# Minibinder mutations against a Leptospira anti-sigma factor antagonist

The binder covers a mostly helical patch on an anti-sigma factor antagonist from Leptospira, where leucine, isoleucine and methionine side chains lie alongside serine, threonine and arginine. The 88-residue minibinder meets this surface with its second and fourth helices.

Target sequence: METKPNSMSHKNNEMKISIENISSSGTLPGPAVIIQVQGDINLFSAKELKDTFNELIEKKIYLLLVDLSGVRTMDSSGIATFIGAQNRLNKIPCAGLALYSLPQQIEKMLELTRLKALFRTAPDLSEAIRIFSI

Starting binder: GEAENRRREERLRRMLAAKDFPLALAYIAENLYRYLMMRERGDDPGEVEGLRQLVAREIALFQEAYRAEPGPRDQMYLIVEARGEELL

Initially, helix 2 runs from target S76, A80 and I83 across to M109, L112 and L115, while helix 4 lies against target T113, R114 and L118. All structures and binding outcomes here are predicted; none is measured. Each trial mutates the reference, meaning the best design so far, and is compared with it. Mutations carry forward only when the variant becomes the reference.

## Trial 1: E30→S and L87→Y

E30→S in helix 2 and L87→Y in helix 4 give a large predicted loss. Binder E30 hydrogen-bonds to the backbone and side chain of target S76, which the shorter serine hardly reaches. Tyrosine at 87 rests against target R114 as leucine does. The missing hydrogen bonds are the likelier cause, though neither mutation is tested alone.

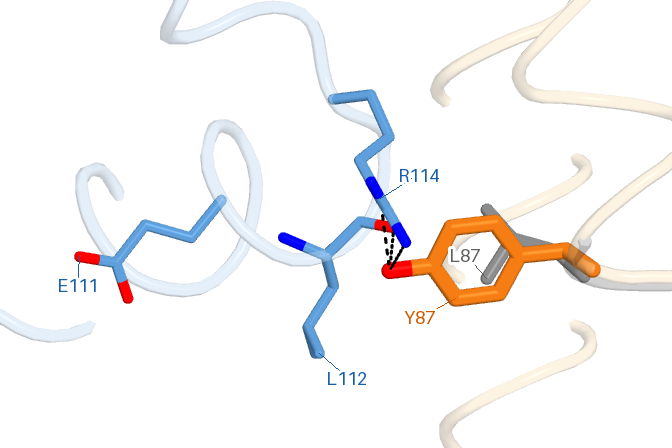
L87→Y near target E111, L112 and R114, with the old side chain gray, the new one orange and target residues blue. Only one of the repeated predictions is pictured each time, with dashes for its possible hydrogen bonds; a bond that most other predictions lack is treated as absent in the text.

## Trial 2: A82→S and R83→Y

Together, A82→S and R83→Y in helix 4 are computed to be favorable, and the variant becomes the reference. Serine reaches target R114, where alanine has no stable contact. Tyrosine keeps the arginine's packing on target T113 and its hydrogen bond to that residue's backbone, but does not touch R114. Removing a positive charge beside the target's arginine may help. Elsewhere, binder I79 gains contact with target L115.

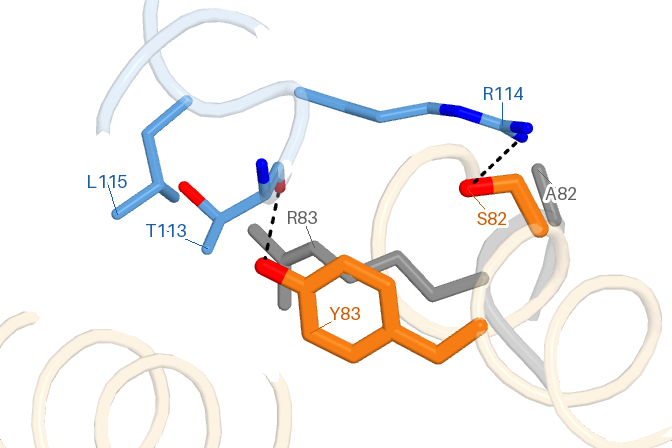
R83→Y and A82→S with target T113, R114 and L115.

## Trial 3: A29→V and Y33→F

With A29→V and Y33→F in helix 2, predicted affinity decreases. Both positions keep their target partners: T113 and L115 for valine, and M109, L112 and T113 for phenylalanine. Binder I79, however, loses target L115. Extra bulk at 29 or the missing hydroxyl at 33 could be responsible, but the contacts do not settle it.

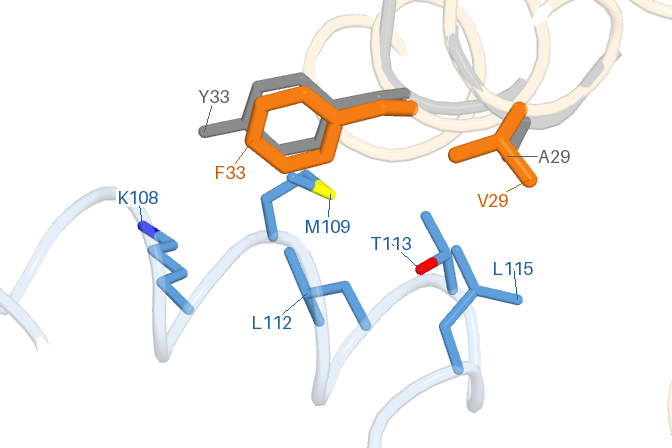
Y33→F and A29→V with target M109, L112, T113 and L115.

## Trial 4: Q75→P and M76→K

Q75→P and M76→K in helix 4 make a better predicted binder, which becomes the reference. Proline gives up the glutamine's contact with target L118. Where methionine only grazes the target, lysine lies against I83 and L118 and hydrogen-bonds to N87. Its hydrocarbon stem and polar tip plausibly suit this mixed surface, although the proline may also contribute.

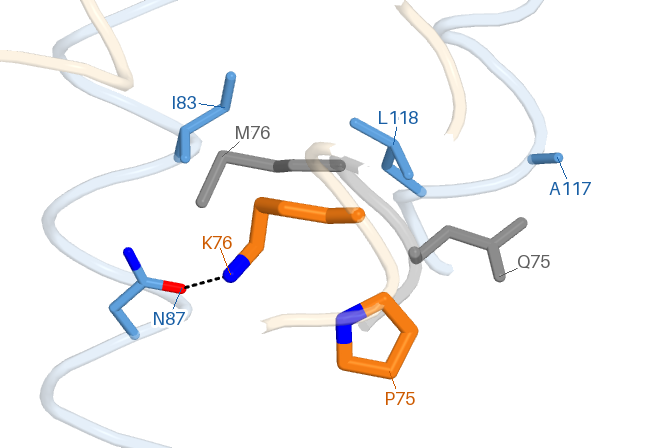
M76→K and Q75→P with target I83, N87, A117 and L118.

## Trial 5: L25→T and E30→V

The predicted effect of L25→T and E30→V, both in helix 2, is negative. The smaller threonine retains little of the leucine's packing against target L115. Valine still touches target S76, but its side chain cannot make the glutamate's hydrogen bonds. These losses apparently outweigh both the removal of a like charge near target D75 and a new hydrogen bond from binder Y77 to target N87.

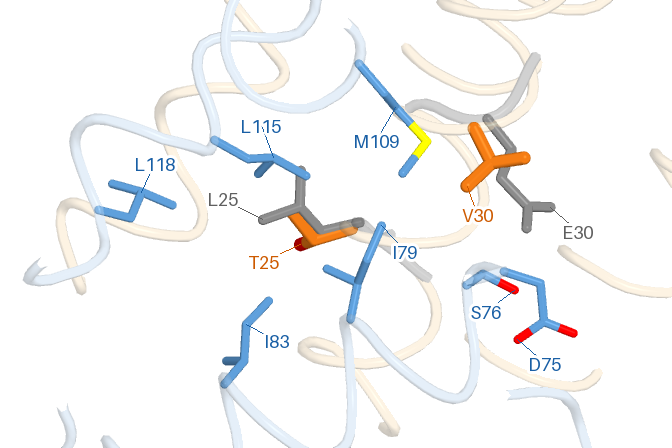
E30→V and L25→T with target D75, S76 and L115.

## Trial 6: Y33→Q and I79→V

Combining Y33→Q in helix 2 with I79→V in helix 4 lowers predicted affinity sharply. Tyrosine spans target M109 and L112, whereas glutamine touches only M109, and binder position 79 trades target L115 for R114. Target K108 also loses its packing with binder M37 and its salt bridge with binder E40, suggesting that this stretch of helix 2 sits less snugly.

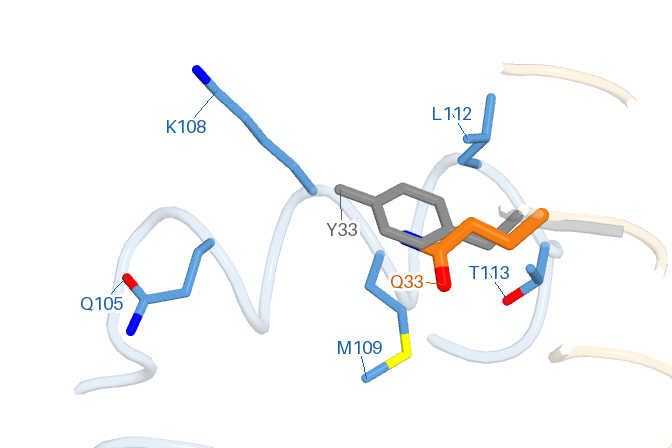
Y33→Q with target K108, M109, L112 and T113.

## Trial 7: L32→Y and Y33→I

The adjacent helix 2 mutations L32→Y and Y33→I yield a far poorer predicted binder. In the reference, L32 touches target T113 and Y33 covers target M109 and L112. The variant cannot be placed reliably on the target, so its contacts are unknown. Crowding at 32 and loss of the flat ring at 33 are both possible causes.

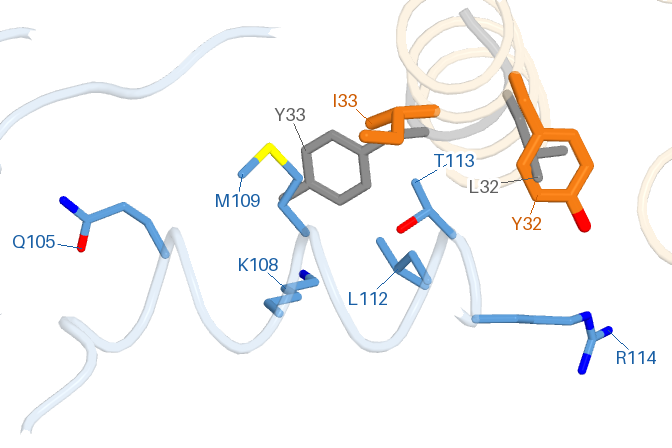
Y33→I and L32→Y with target M109, L112, T113 and R114.

## Trial 8: K76→M and Y83→R

K76→M and Y83→R, which restore starting residues in helix 4, are computed to be strongly unfavorable. Methionine contacts target I83, Q86, L118 and F119 but lacks the lysine's hydrogen bond to N87. Arginine makes no lasting contact, so the tyrosine's bond to target T113 disappears. Binder S82 also loses its hydrogen bond to target R114. Wider packing at 76 seemingly cannot offset these losses.

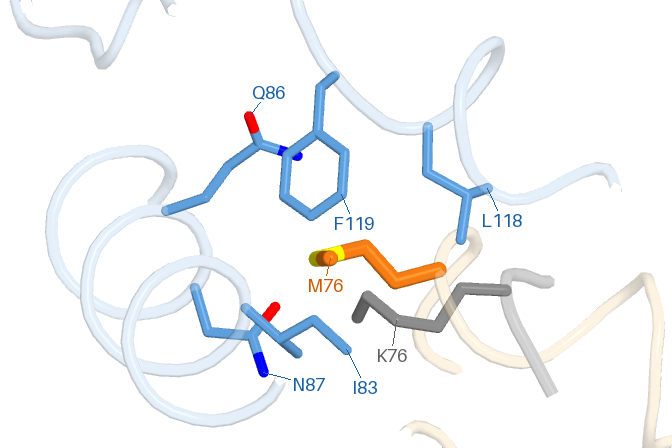
K76→M with target I83, Q86, N87, L118 and F119.

## Trial 9: L87→M

L87→M, at the end of helix 4, leaves predicted affinity about the same, and leucine stays. Either side chain leans on target R114, so the more flexible methionine appears to offer an equivalent nonpolar contact.

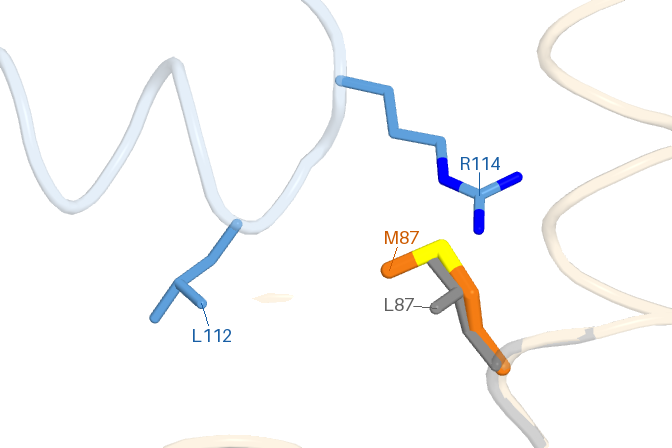
L87→M with target L112 and R114.

## Trial 10: Y33→G and M37→W

Y33→G and M37→W in helix 2 bring a large predicted loss. The reference sets Y33 against target M109 and L112, and M37 against target K108; the variant has no dependable binding geometry. Glycine removes the side chain and tends to destabilize helices, while tryptophan needs more room than methionine, so either could contribute.

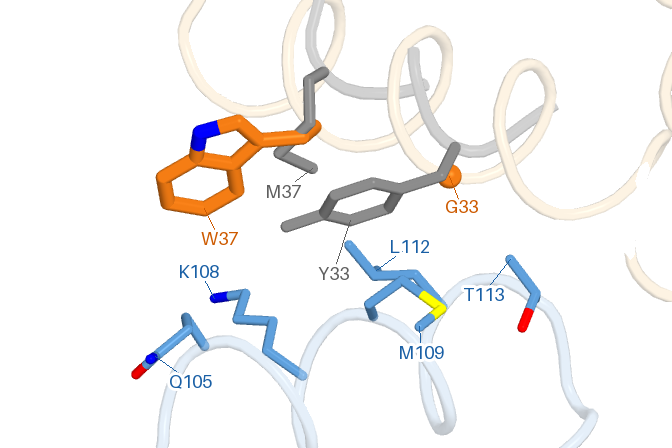
Y33→G and M37→W with target Q105, K108, M109 and L112.

## Trial 11: Y33→L and L87→W

For Y33→L in helix 2 with L87→W in helix 4, the predicted effect is strongly negative. The modelled complex is too uncertain to show what replaces the contacts of Y33 with target M109 and L112, or of L87 with target R114. Hydrophobicity alone may be insufficient at 33, though the bulky tryptophan clouds that inference.

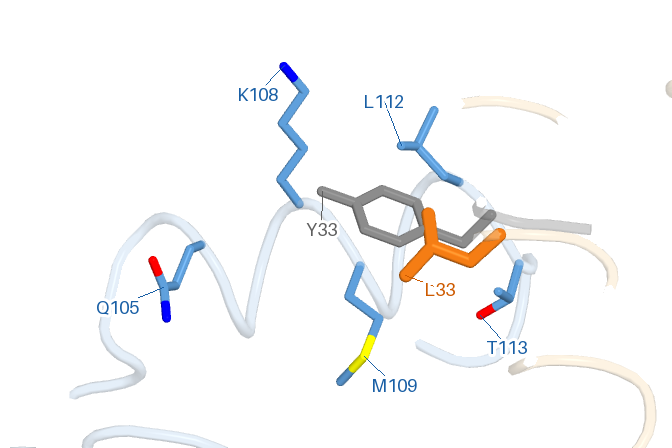
Y33→L with target K108, M109, L112 and T113.

## Trial 12: P22→R and Y83→R

With P22→R in helix 2 and Y83→R in helix 4, predicted affinity decreases steeply. In the reference, proline touches target I83 and tyrosine bonds to the backbone of target T113. No trustworthy placement emerges for the variant. Both mutations add a long, positively charged side chain to the interface, but their shares of the loss cannot be separated.

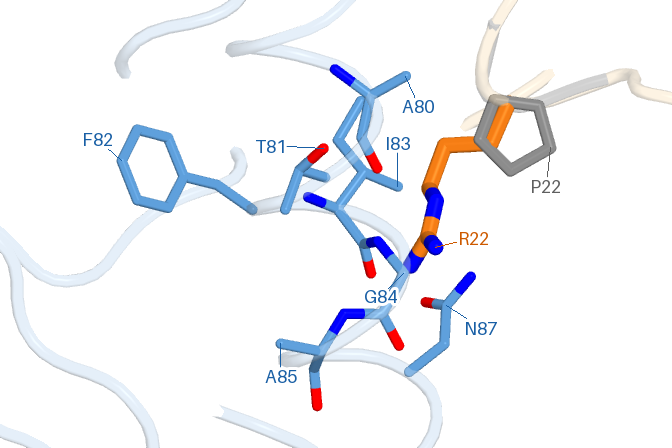
P22→R, with the variant laid onto the earlier design's pose, near target A80, I83, G84 and N87.

## Trial 13: L25→R and S82→A

L25→R in helix 2 and S82→A in helix 4 produce a much poorer predicted binder. Arginine keeps the contact with target L115 and adds L118, but brings a charge to these nonpolar residues. Alanine cannot make the serine's hydrogen bond to target R114, and binder E86 stops packing there too. Either change could be costly.

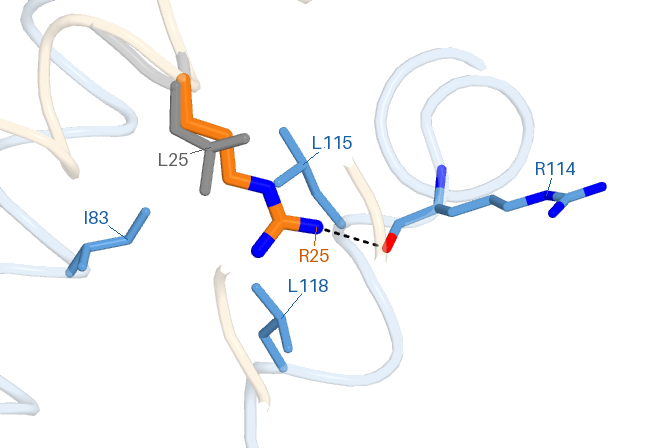
L25→R with target I83, R114, L115 and L118.

## Trial 14: P22→D

P22→D in helix 2 gives a predicted gain and joins the reference. Aspartate preserves the proline's contact with target I83 and adds a hydrogen bond to target N87. Binder E30 also stops pressing against the like-charged target D75. The benefit could come from these contacts or simply from replacing proline, whose ring constrains the backbone.

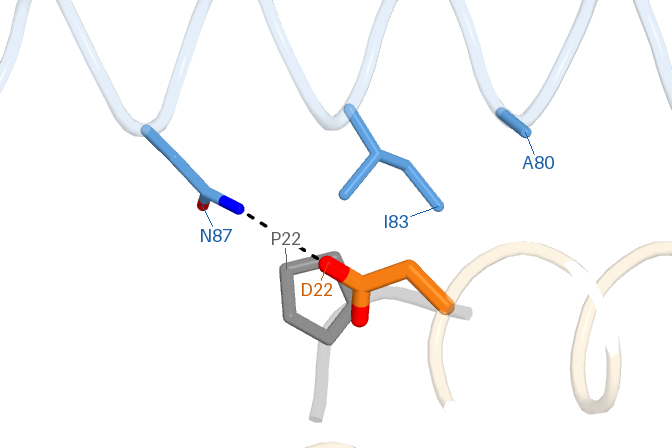
P22→D with target A80, I83 and N87.

## Trial 15: Y33→F

On its own, Y33→F in helix 2 is computed to be highly unfavorable. Tyrosine lies against target K108, M109 and L112. Phenylalanine keeps M109 but otherwise meets target D75, S76, I79, T113 and L115, implying a shifted pose. The hydroxyl may favor the original placement, although it has no identified hydrogen bond to the target. Phenylalanine stays put in trial 3, so the shift seems to depend on the surrounding sequence.

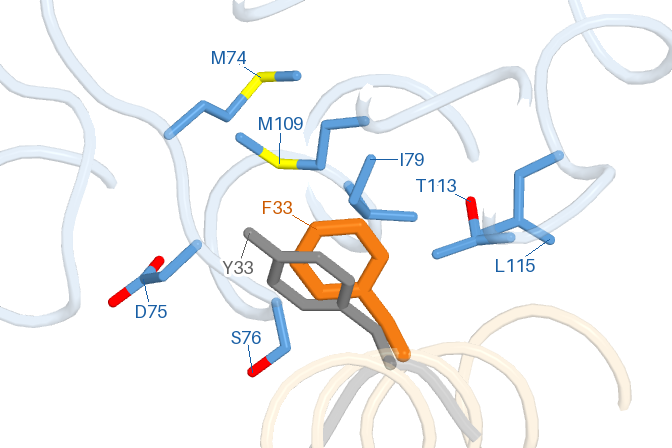
Y33→F, with the old binder laid onto the new pose, near target D75, S76, I79, M109, T113 and L115.

## Trial 16: Y83→R

Y83→R alone, in helix 4, results in a predicted loss. Arginine retains the hydrogen bond to the backbone of target T113 but packs against R114 instead. Binder S82 loses its hydrogen bonds to target R114, and binder I79 leaves target L115. This isolates an advantage for tyrosine, probably because it supports neighboring contacts without putting two positive charges together.

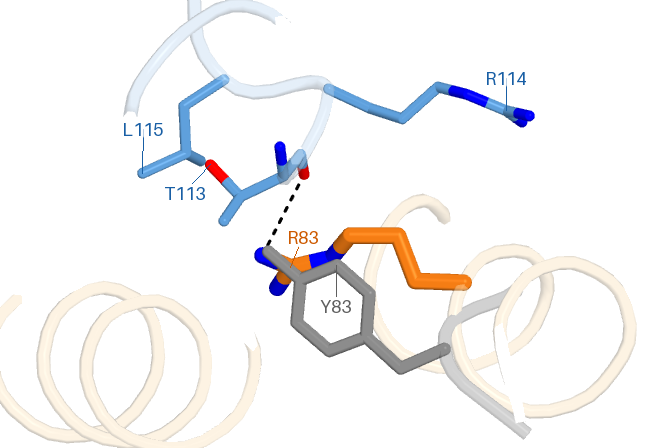
Y83→R with target T113, R114 and L115.

## Trial 17: D22→V

D22→V in helix 2 is computed to be roughly neutral, so aspartate remains. Valine forfeits the hydrogen bond to target N87, keeps target I83 and adds A80. That bond therefore looks dispensable: nonpolar packing may compensate, or both residues may benefit mainly from replacing proline.

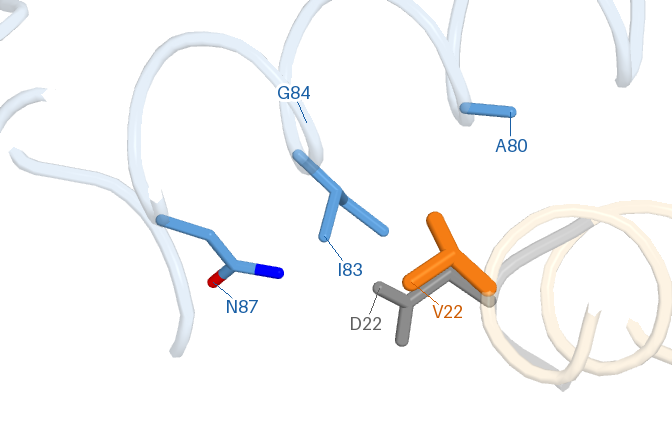
D22→V with target A80, I83, G84 and N87.

## Trial 18: R11→A

R11→A in helix 1 has no appreciable predicted effect and is not kept. Neither residue makes sustained contact with the target, which fits a position outside the interface.

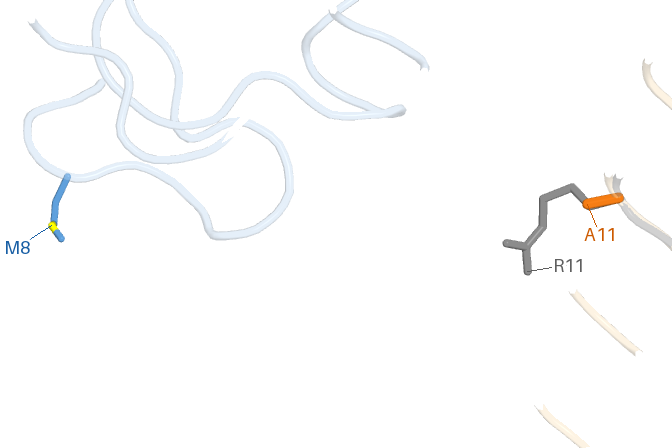
R11→A with target M8.

## Trial 19: R34→K

After R34→K in helix 2, predicted affinity is essentially unchanged, and the reference stands. The mutation conserves positive charge, and despite lying next to binder Y33, neither side chain engages the target consistently.

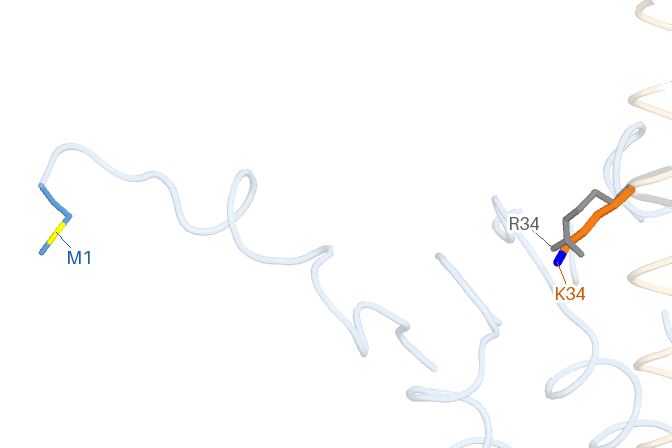
R34→K with target M1.

## The resulting design

The best design comes from trial 14 and carries P22→D, Q75→P, M76→K, A82→S and R83→Y. It is a far better predicted binder than the start, with a confidently modelled interface.

Final binder: GEAENRRREERLRRMLAAKDFDLALAYIAENLYRYLMMRERGDDPGEVEGLRQLVAREIALFQEAYRAEPGPRDPKYLIVESYGEELL

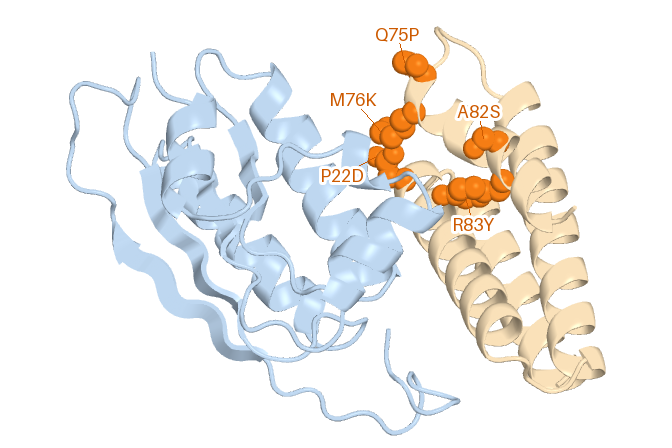
The whole final complex, with the target pale blue, the binder pale orange and side chains that differ from the start as orange spheres.

## What this target wants from a binder

On helix 2, the predictions favor tyrosine at 33, lying against target K108, M109 and L112. Every variant that replaces it fares worse, though only phenylalanine is tested alone. Paired mutations also suggest keeping glutamate at 30 to hydrogen-bond with target S76, and leucine at 25 to cover target L115. Binder M37 and E40 add packing and a salt bridge at target K108. Position 22, beside target I83, accepts aspartate or valine about equally.

On helix 4, the predictions favor tyrosine over arginine at 83, against target T113, with serine at 82 and glutamate at 86 as polar partners for target R114. Binder I79 covers target L115 and L118. Lysine at 76, favorable together with proline at 75, also rests on target L118.

The predictions argue against shortening the side chains at 30 and 33, placing arginine beside target R114 and, less certainly, bringing a charge to target L115 and L118. Touching more target residues does not by itself raise predicted affinity, and the single mutations tried at binder positions 11, 34 and 87 make little computed difference.